The target is a fibronectin type III-like domain-containing protein from Actinomycetes.

Target sequence: MPFGVRVRNTGERPGREVVQVYLAPSEPDAARPVRWLAGFAGVGAGPGESAEAVIEIPRRAFEIWEELTNSWSFVKDSYEIQAGRSISDRRITATVNV

Starting minibinder sequence: SLPVSLKVDLRGNSLVLVIKLGDKSKELVVNLGDKDIDDNIIEDILAKIFEQFFGDDDDDDEESMEAFFDLRRLVYAQIRKLKRKRKQ

The predicted pose of the binder on its target:
Amino acid sequence: MPFGVRVRNTGERPGREVVQVYLAPSEPDAARPVRWLAGFAGVGAGPGESAEAVIEIPRRAFEIWEELTNSWSFVKDSYEIQAGRSISDRRITATVNV
Amino acid sequence: SLPVSLKVDLRGNSLVLVIKLGDKSKELVVNLGDKDIDDNIIEDILAKIFEQFFGDDDDDDEESMEAFFDLRRLVYAQIRKLKRKRKQ
């Protein structure tokens, strides 16, 4: 699943950084983590410029570990897509049903 | 695809992970304190692993993404095994 993230270089130098995309269930679920890394892509921009990163979120990003069966399962659900520079610096940017 | 391997050990209240990705090898020490190991801790560990292997490189190709998800499966498998041993 392709997902576009727009980033802006707020620095004074040309820069390249890795944009991270996290998934979170739209409704809290104690059986699953609250969020997890689902994709990443590099993007470069000049000072004060913006660029778009396109991140392919693979099917494996929607799988969770099921303890009862000791296996990975694809979970159809509503997810928030959260993008940013790190796990602590991210924003909700979309909701997707899979 | 890039070869991945993982060794995980529990020393006191710390997880010690030795991660090999291609020709790179790194050690990560995670202090758990008295916390129970849950999937949130596992995903936080995976975020730290990402930063050490992929965050500074401009390597954003499909091979790196596949290696990350292969590693994710190894981390879950080995940490879940240790969680069963720590349960006493």

All structures and binding changes here are computed predictions, with none measured in the lab.

Q: True or false: the replacement R84→A, in the binder's second helix, strengthens predicted binding.

A: False; predicted binding is essentially unchanged. R84 forms a salt bridge with target E67 and a hydrogen bond to target N70, while alanine makes no lasting contact. These polar links seem dispensable here. The starting design remains the parent, the best design so far, from which the next variant is made.

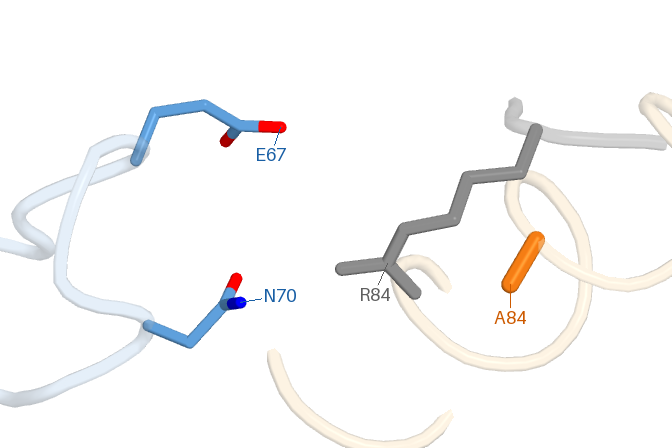
R84→A is shown with target E67 and N70, the old side chain in gray, the new one in orange and the target's residues in blue. These views use one predicted model apiece and draw its polar contacts as dashes; the text goes by what most predictions agree on, which may be fewer bonds.

Q: Is D60→W, in a binder loop, a gain or a loss for binding, in your view?

A: Seemingly neither; the prediction is a wash. Aspartate pairs with target R16, rests against A41 and G42, and hydrogen-bonds to the G42 backbone. Tryptophan instead lies against target V18 and F40, while binder F54 and M65 lose contact with F40, and M65 with target G39 too. The new hydrophobic packing may simply offset what is given up.

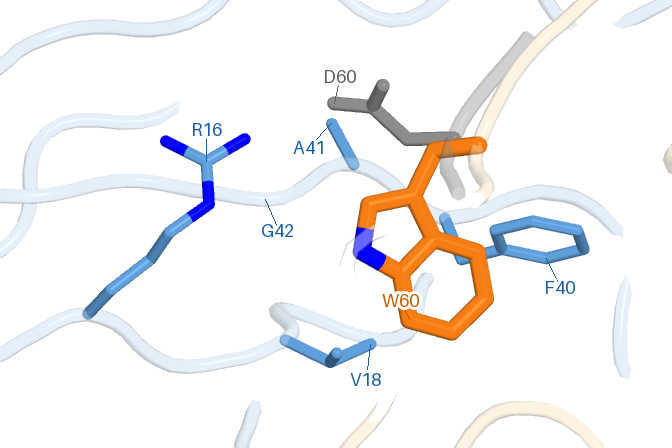
D60→W is shown with target R16, V18, F40, A41 and G42.

Q: Would you label E66→Q, in the binder's second helix, as gain, loss or neutral?

A: Neutral, as modelled. Glutamate only grazes target R60, and glutamine does the same. Removing the charge from so marginal a contact appears to cost little.

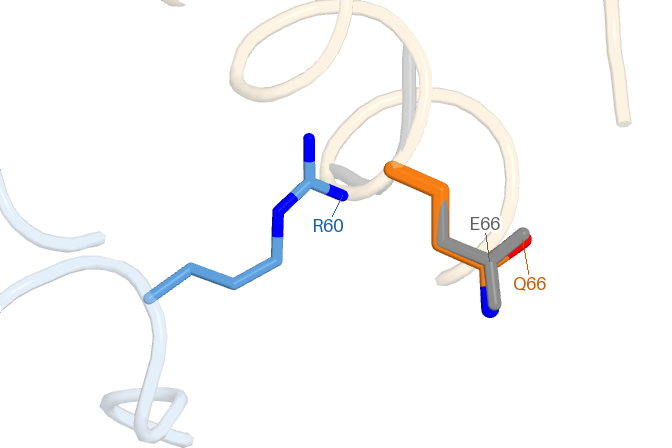
E66→Q is shown beside target R60.

Q: How should E43→D, in the binder's first helix, rank against the parent?

A: Far below it in predicted binding. E43 lies against target P33 and W36. Aspartate keeps the charge but is one carbon shorter, so negative charge alone is evidently not enough. The variant cannot be placed reliably on the target, which leaves no new contacts to explain the drop.

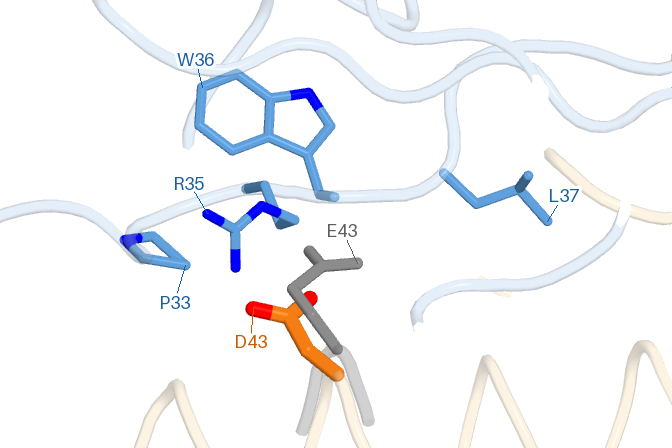
E43→D is shown with target P33, R35, W36 and L37.

Q: True or false: R73→L, in the binder's second helix, improves modelled binding.

A: False; modelled binding gets weaker. R73 sits near the like charge of target R60, but it also forms a salt bridge with target E63 and leans on W72. Leucine keeps only the W72 contact, and elsewhere the bridge from binder D44 to target R35 disappears. The pairing with E63 probably outweighs any repulsion from R60.

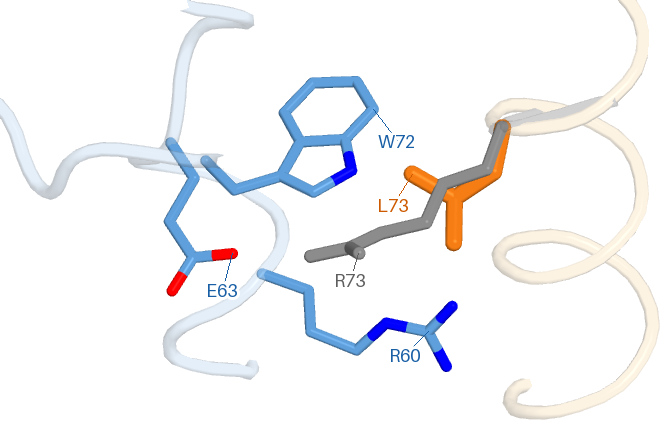
R73→L is shown with target R60, E63 and W72.

Q: Would you call E51→L, in the binder's first helix, a gain or a loss?

A: Apparently neither, by the prediction. Glutamate just brushes target S86, and leucine just brushes target Q20. A hydrophobic side chain generally pays off when it is buried, and this one seems to find little to cover.

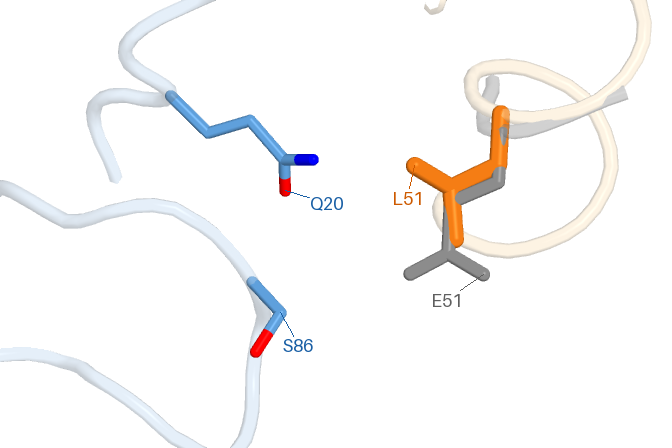
E51→L is shown with target Q20 and S86.

Q: Which label fits D44→E, in the binder's first helix: gain, loss or neutral?

A: Neutral for predicted binding. D44 forms a salt bridge with target R35, whereas the longer glutamate holds no consistent contact. That bridge looks expendable, which suggests that its loss is not the main trouble with R73→L.

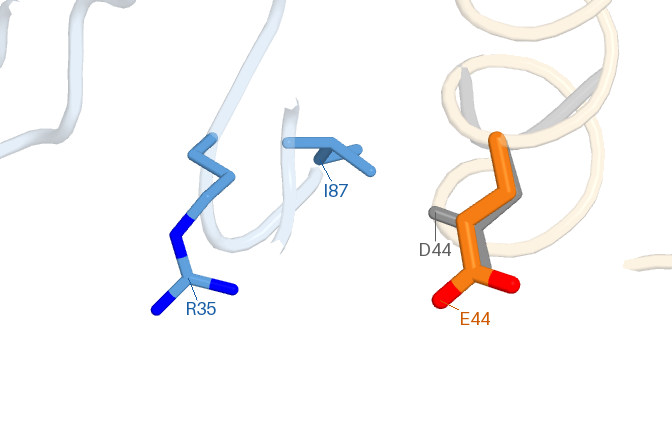
D44→E is shown with target R35 and I87.

Q: Where does E43→M, in the binder's first helix, rank relative to the parent?

A: Far below it, as computed. Methionine keeps the contacts with target P33 and W36 and adds R35. However, binder N40 loses both its contact with target P33 and its hydrogen bond to the V34 backbone, and binder D44 loses its bridge to R35. A nonpolar side chain here may unsettle the way neighbouring residues meet this target loop, even while touching more of it.

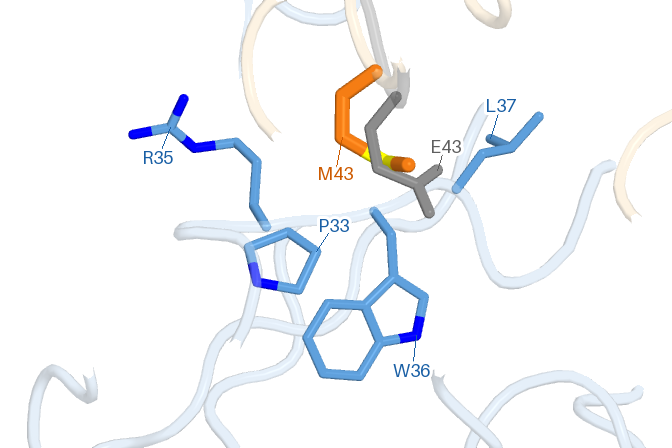
E43→M is shown with target P33, R35, W36 and L37.

Q: True or false: G55→K, in the loop after the binder's first helix, strengthens predicted binding.

A: True, predicted binding improves, and this variant becomes the parent. Glycine hardly reaches target V18, while lysine hydrogen-bonds to the backbone of target R85. Nearby, binder D61 takes over from D60 against target A41 and gains a hydrogen bond to the G42 backbone. A backbone hydrogen bond to target R60 also passes from binder F69 to E66. The benefit may come from lysine's long reach, from these adjustments, or from both.

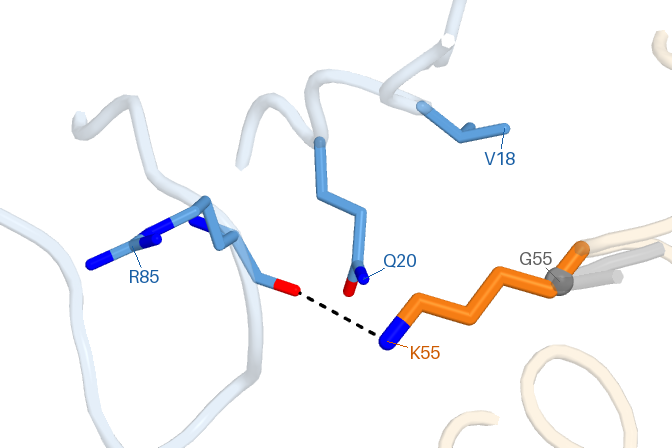
G55→K is shown with target V18, Q20 and R85.

Q: Do you expect a gain or a loss from M65→I, in the binder's second helix?

A: The computed result is a wash. Methionine covers target G39, F40 and P58, and the shorter, branched isoleucine keeps F40 and P58. Hydrophobic contact with those residues seems sufficient.

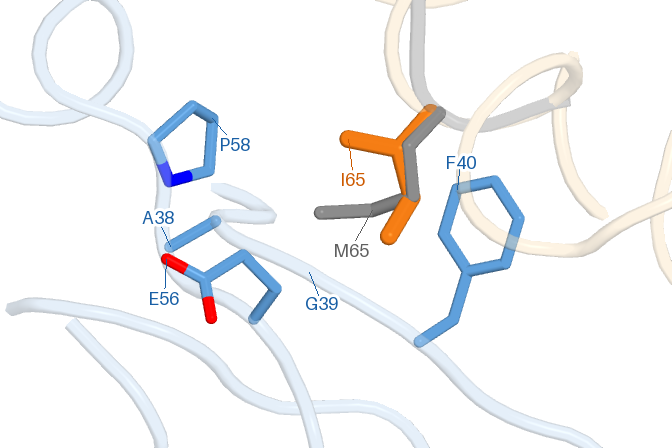
M65→I is shown with target A38, G39, F40, E56 and P58.

Q: Gain, loss or neutral: how would you label A77→P, in the binder's second helix?

A: A predicted gain, and it joins K55 in the new parent. Alanine has no stable contact, whereas proline sits against target W65. Binder R73 now touches target R60, and binder R84 lies against target E67 and restores its salt bridge. Packing is lost between binder R72 and target W72, and between binder R80 and target E67. Proline usually disrupts a helix, but here its ring may suit the tryptophan surface, or a small bend may reposition its neighbours.

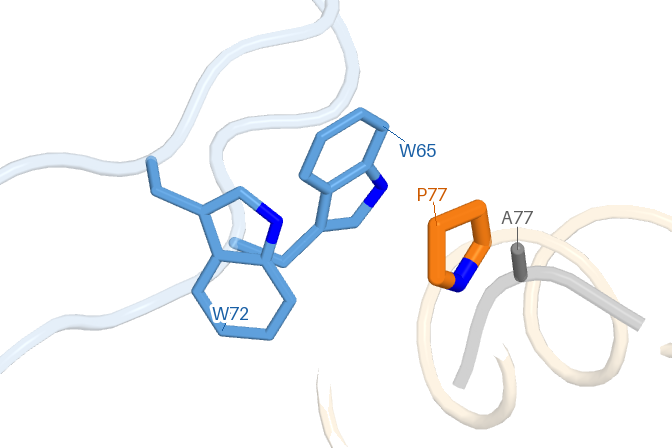
A77→P is shown with target W65 and W72.

Q: How should F69→D, in the binder's second helix, be ranked against the parent?

A: Below it in modelled binding. Phenylalanine nestles among target A38, P58, R60 and A61, while aspartate touches only R60, forming a salt bridge. Binder R72 picks up target W36, but binder F50, M65 and F68 lose contact with target V18, P58 and F40, respectively. A charge pair apparently cannot stand in for a ring that fills this patch and supports the packing around it.

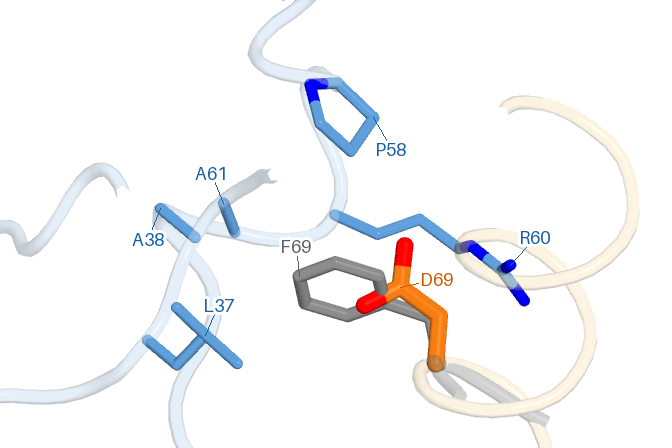
F69→D is shown with target L37, A38, P58, R60 and A61.

Q: True or false: E43→S, in the binder's first helix, tightens computed binding.

A: False; computed binding stays about the same. Serine keeps the contact with target P33, gives up W36 and hydrogen-bonds to the backbone of R35. Elsewhere, binder P77 gains target W72 and binder R80 loses target W65. Since serine is tolerated where aspartate and methionine are not, neither length nor charge is a strict requirement. Its hydrogen bond may compensate for the lost packing, though this parent also carries K55 and P77 and could be more forgiving.

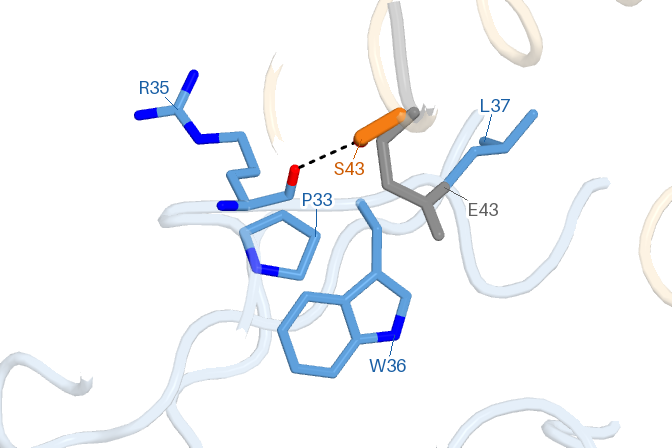
E43→S is shown with target P33, R35, W36 and L37.

Q: In your view, is S64→N, in the binder's second helix, a gain or a loss?

A: Seemingly neither, as modelled. Both side chains rest against target F40, and binder R80 regains its packing against target E67. The somewhat larger polar group appears to fit without adding anything useful.

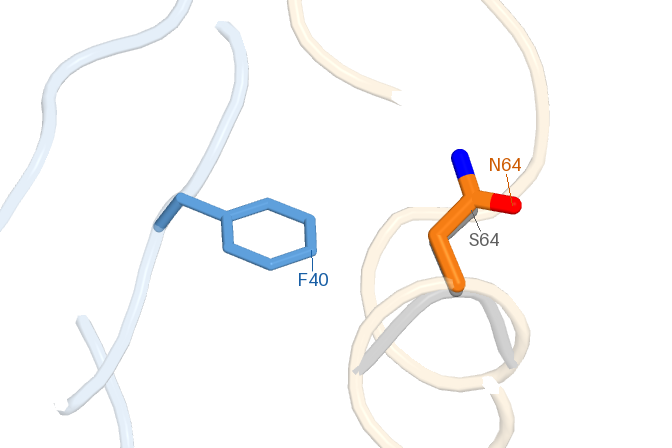
S64→N is shown beside target F40.

Q: Should E66→D, in the binder's second helix, be labelled gain, loss or neutral?

A: Neutral in the prediction. Aspartate turns a glancing contact with target R60 into a salt bridge, to no evident benefit. Pairing charges means stripping some water from them, which may cancel the attraction. As with glutamine earlier, charge at this position seems to matter little.

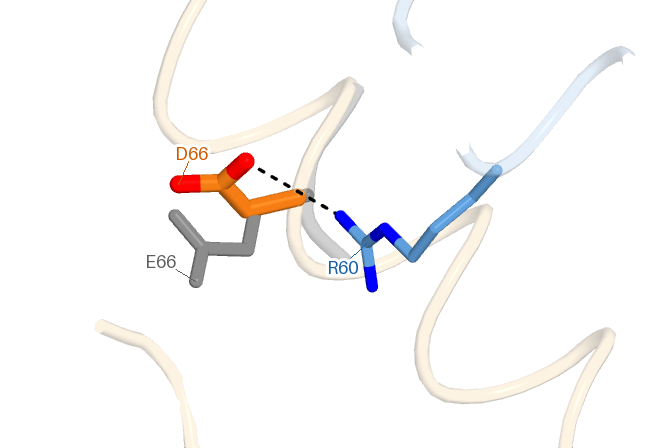
E66→D is shown beside target R60.

Q: Where would you rank R80→K, in the binder's second helix, against the parent?

A: Level with it in predicted binding, so the parent stays. Arginine lies against target W65 and pairs with E67. Lysine keeps the salt bridge but shifts its packing to E67, while binder R84 stops packing there. Either positive side chain seems able to serve.

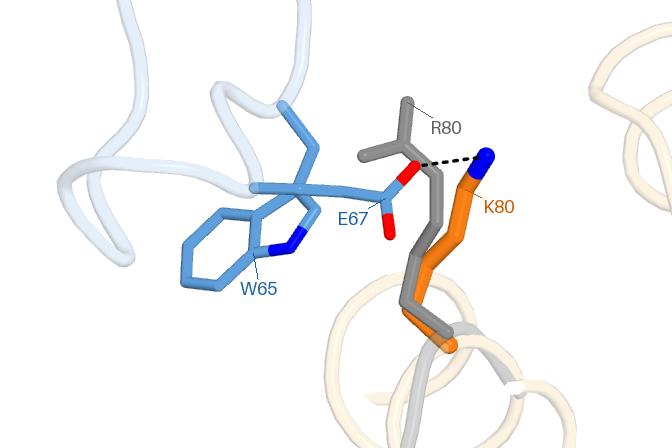
R80→K is shown with target W65 and E67.

The best design overall carries G55→K/A77→P. It is predicted to bind far better than the starting design, and its interface is modelled with confidence.

Final sequence: SLPVSLKVDLRGNSLVLVIKLGDKSKELVVNLGDKDIDDNIIEDILAKIFEQFFKDDDDDDEESMEAFFDLRRLVYPQIRKLKRKRKQ

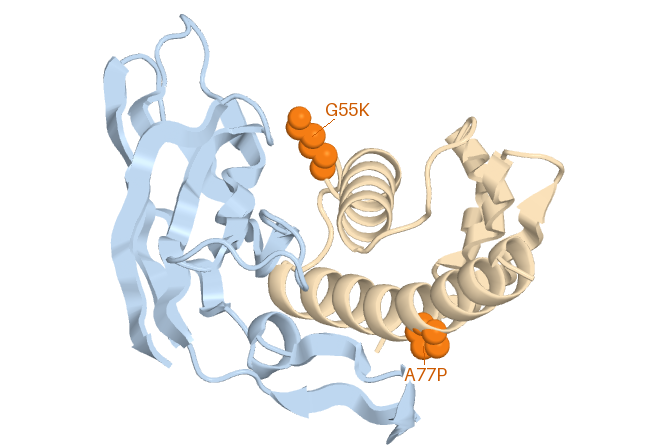
The whole final complex is shown with the target in pale blue, the binder in pale orange and the side chains changed by G55→K/A77→P as orange spheres.

Against this target, the predictions favor a hydrophobic centre laid across its strands. Binder F50, F54, M65 and F68 cover the surface around target V18, L37 and F40, and binder F69 fills the patch by target A38, P58, R60 and A61. Position 65 accepts isoleucine, while position 69 prefers its aromatic ring to aspartate. The other phenylalanines are never replaced, so their importance is inferred from contacts alone.

Around that centre, the predictions favor lysine at binder position 55, reaching the backbone of target R85, and proline at 77, joining binder Y76 against target W65. They also favor arginine at binder position 73, where it meets both target E63 and W72. At the target loop around P33, binder position 43 does well with glutamate, or with serine in the improved parent, and the hydrogen bond from binder N40 to the target backbone appears worth protecting.

Binder positions 44, 51, 60, 64, 66, 80 and 84 tolerate the replacements tried but gain nothing from them, so an added salt bridge or hydrophobic group is no guarantee of progress. The changes to avoid, by these predictions, are aspartate or methionine at 43, aspartate at 69 and leucine at 73.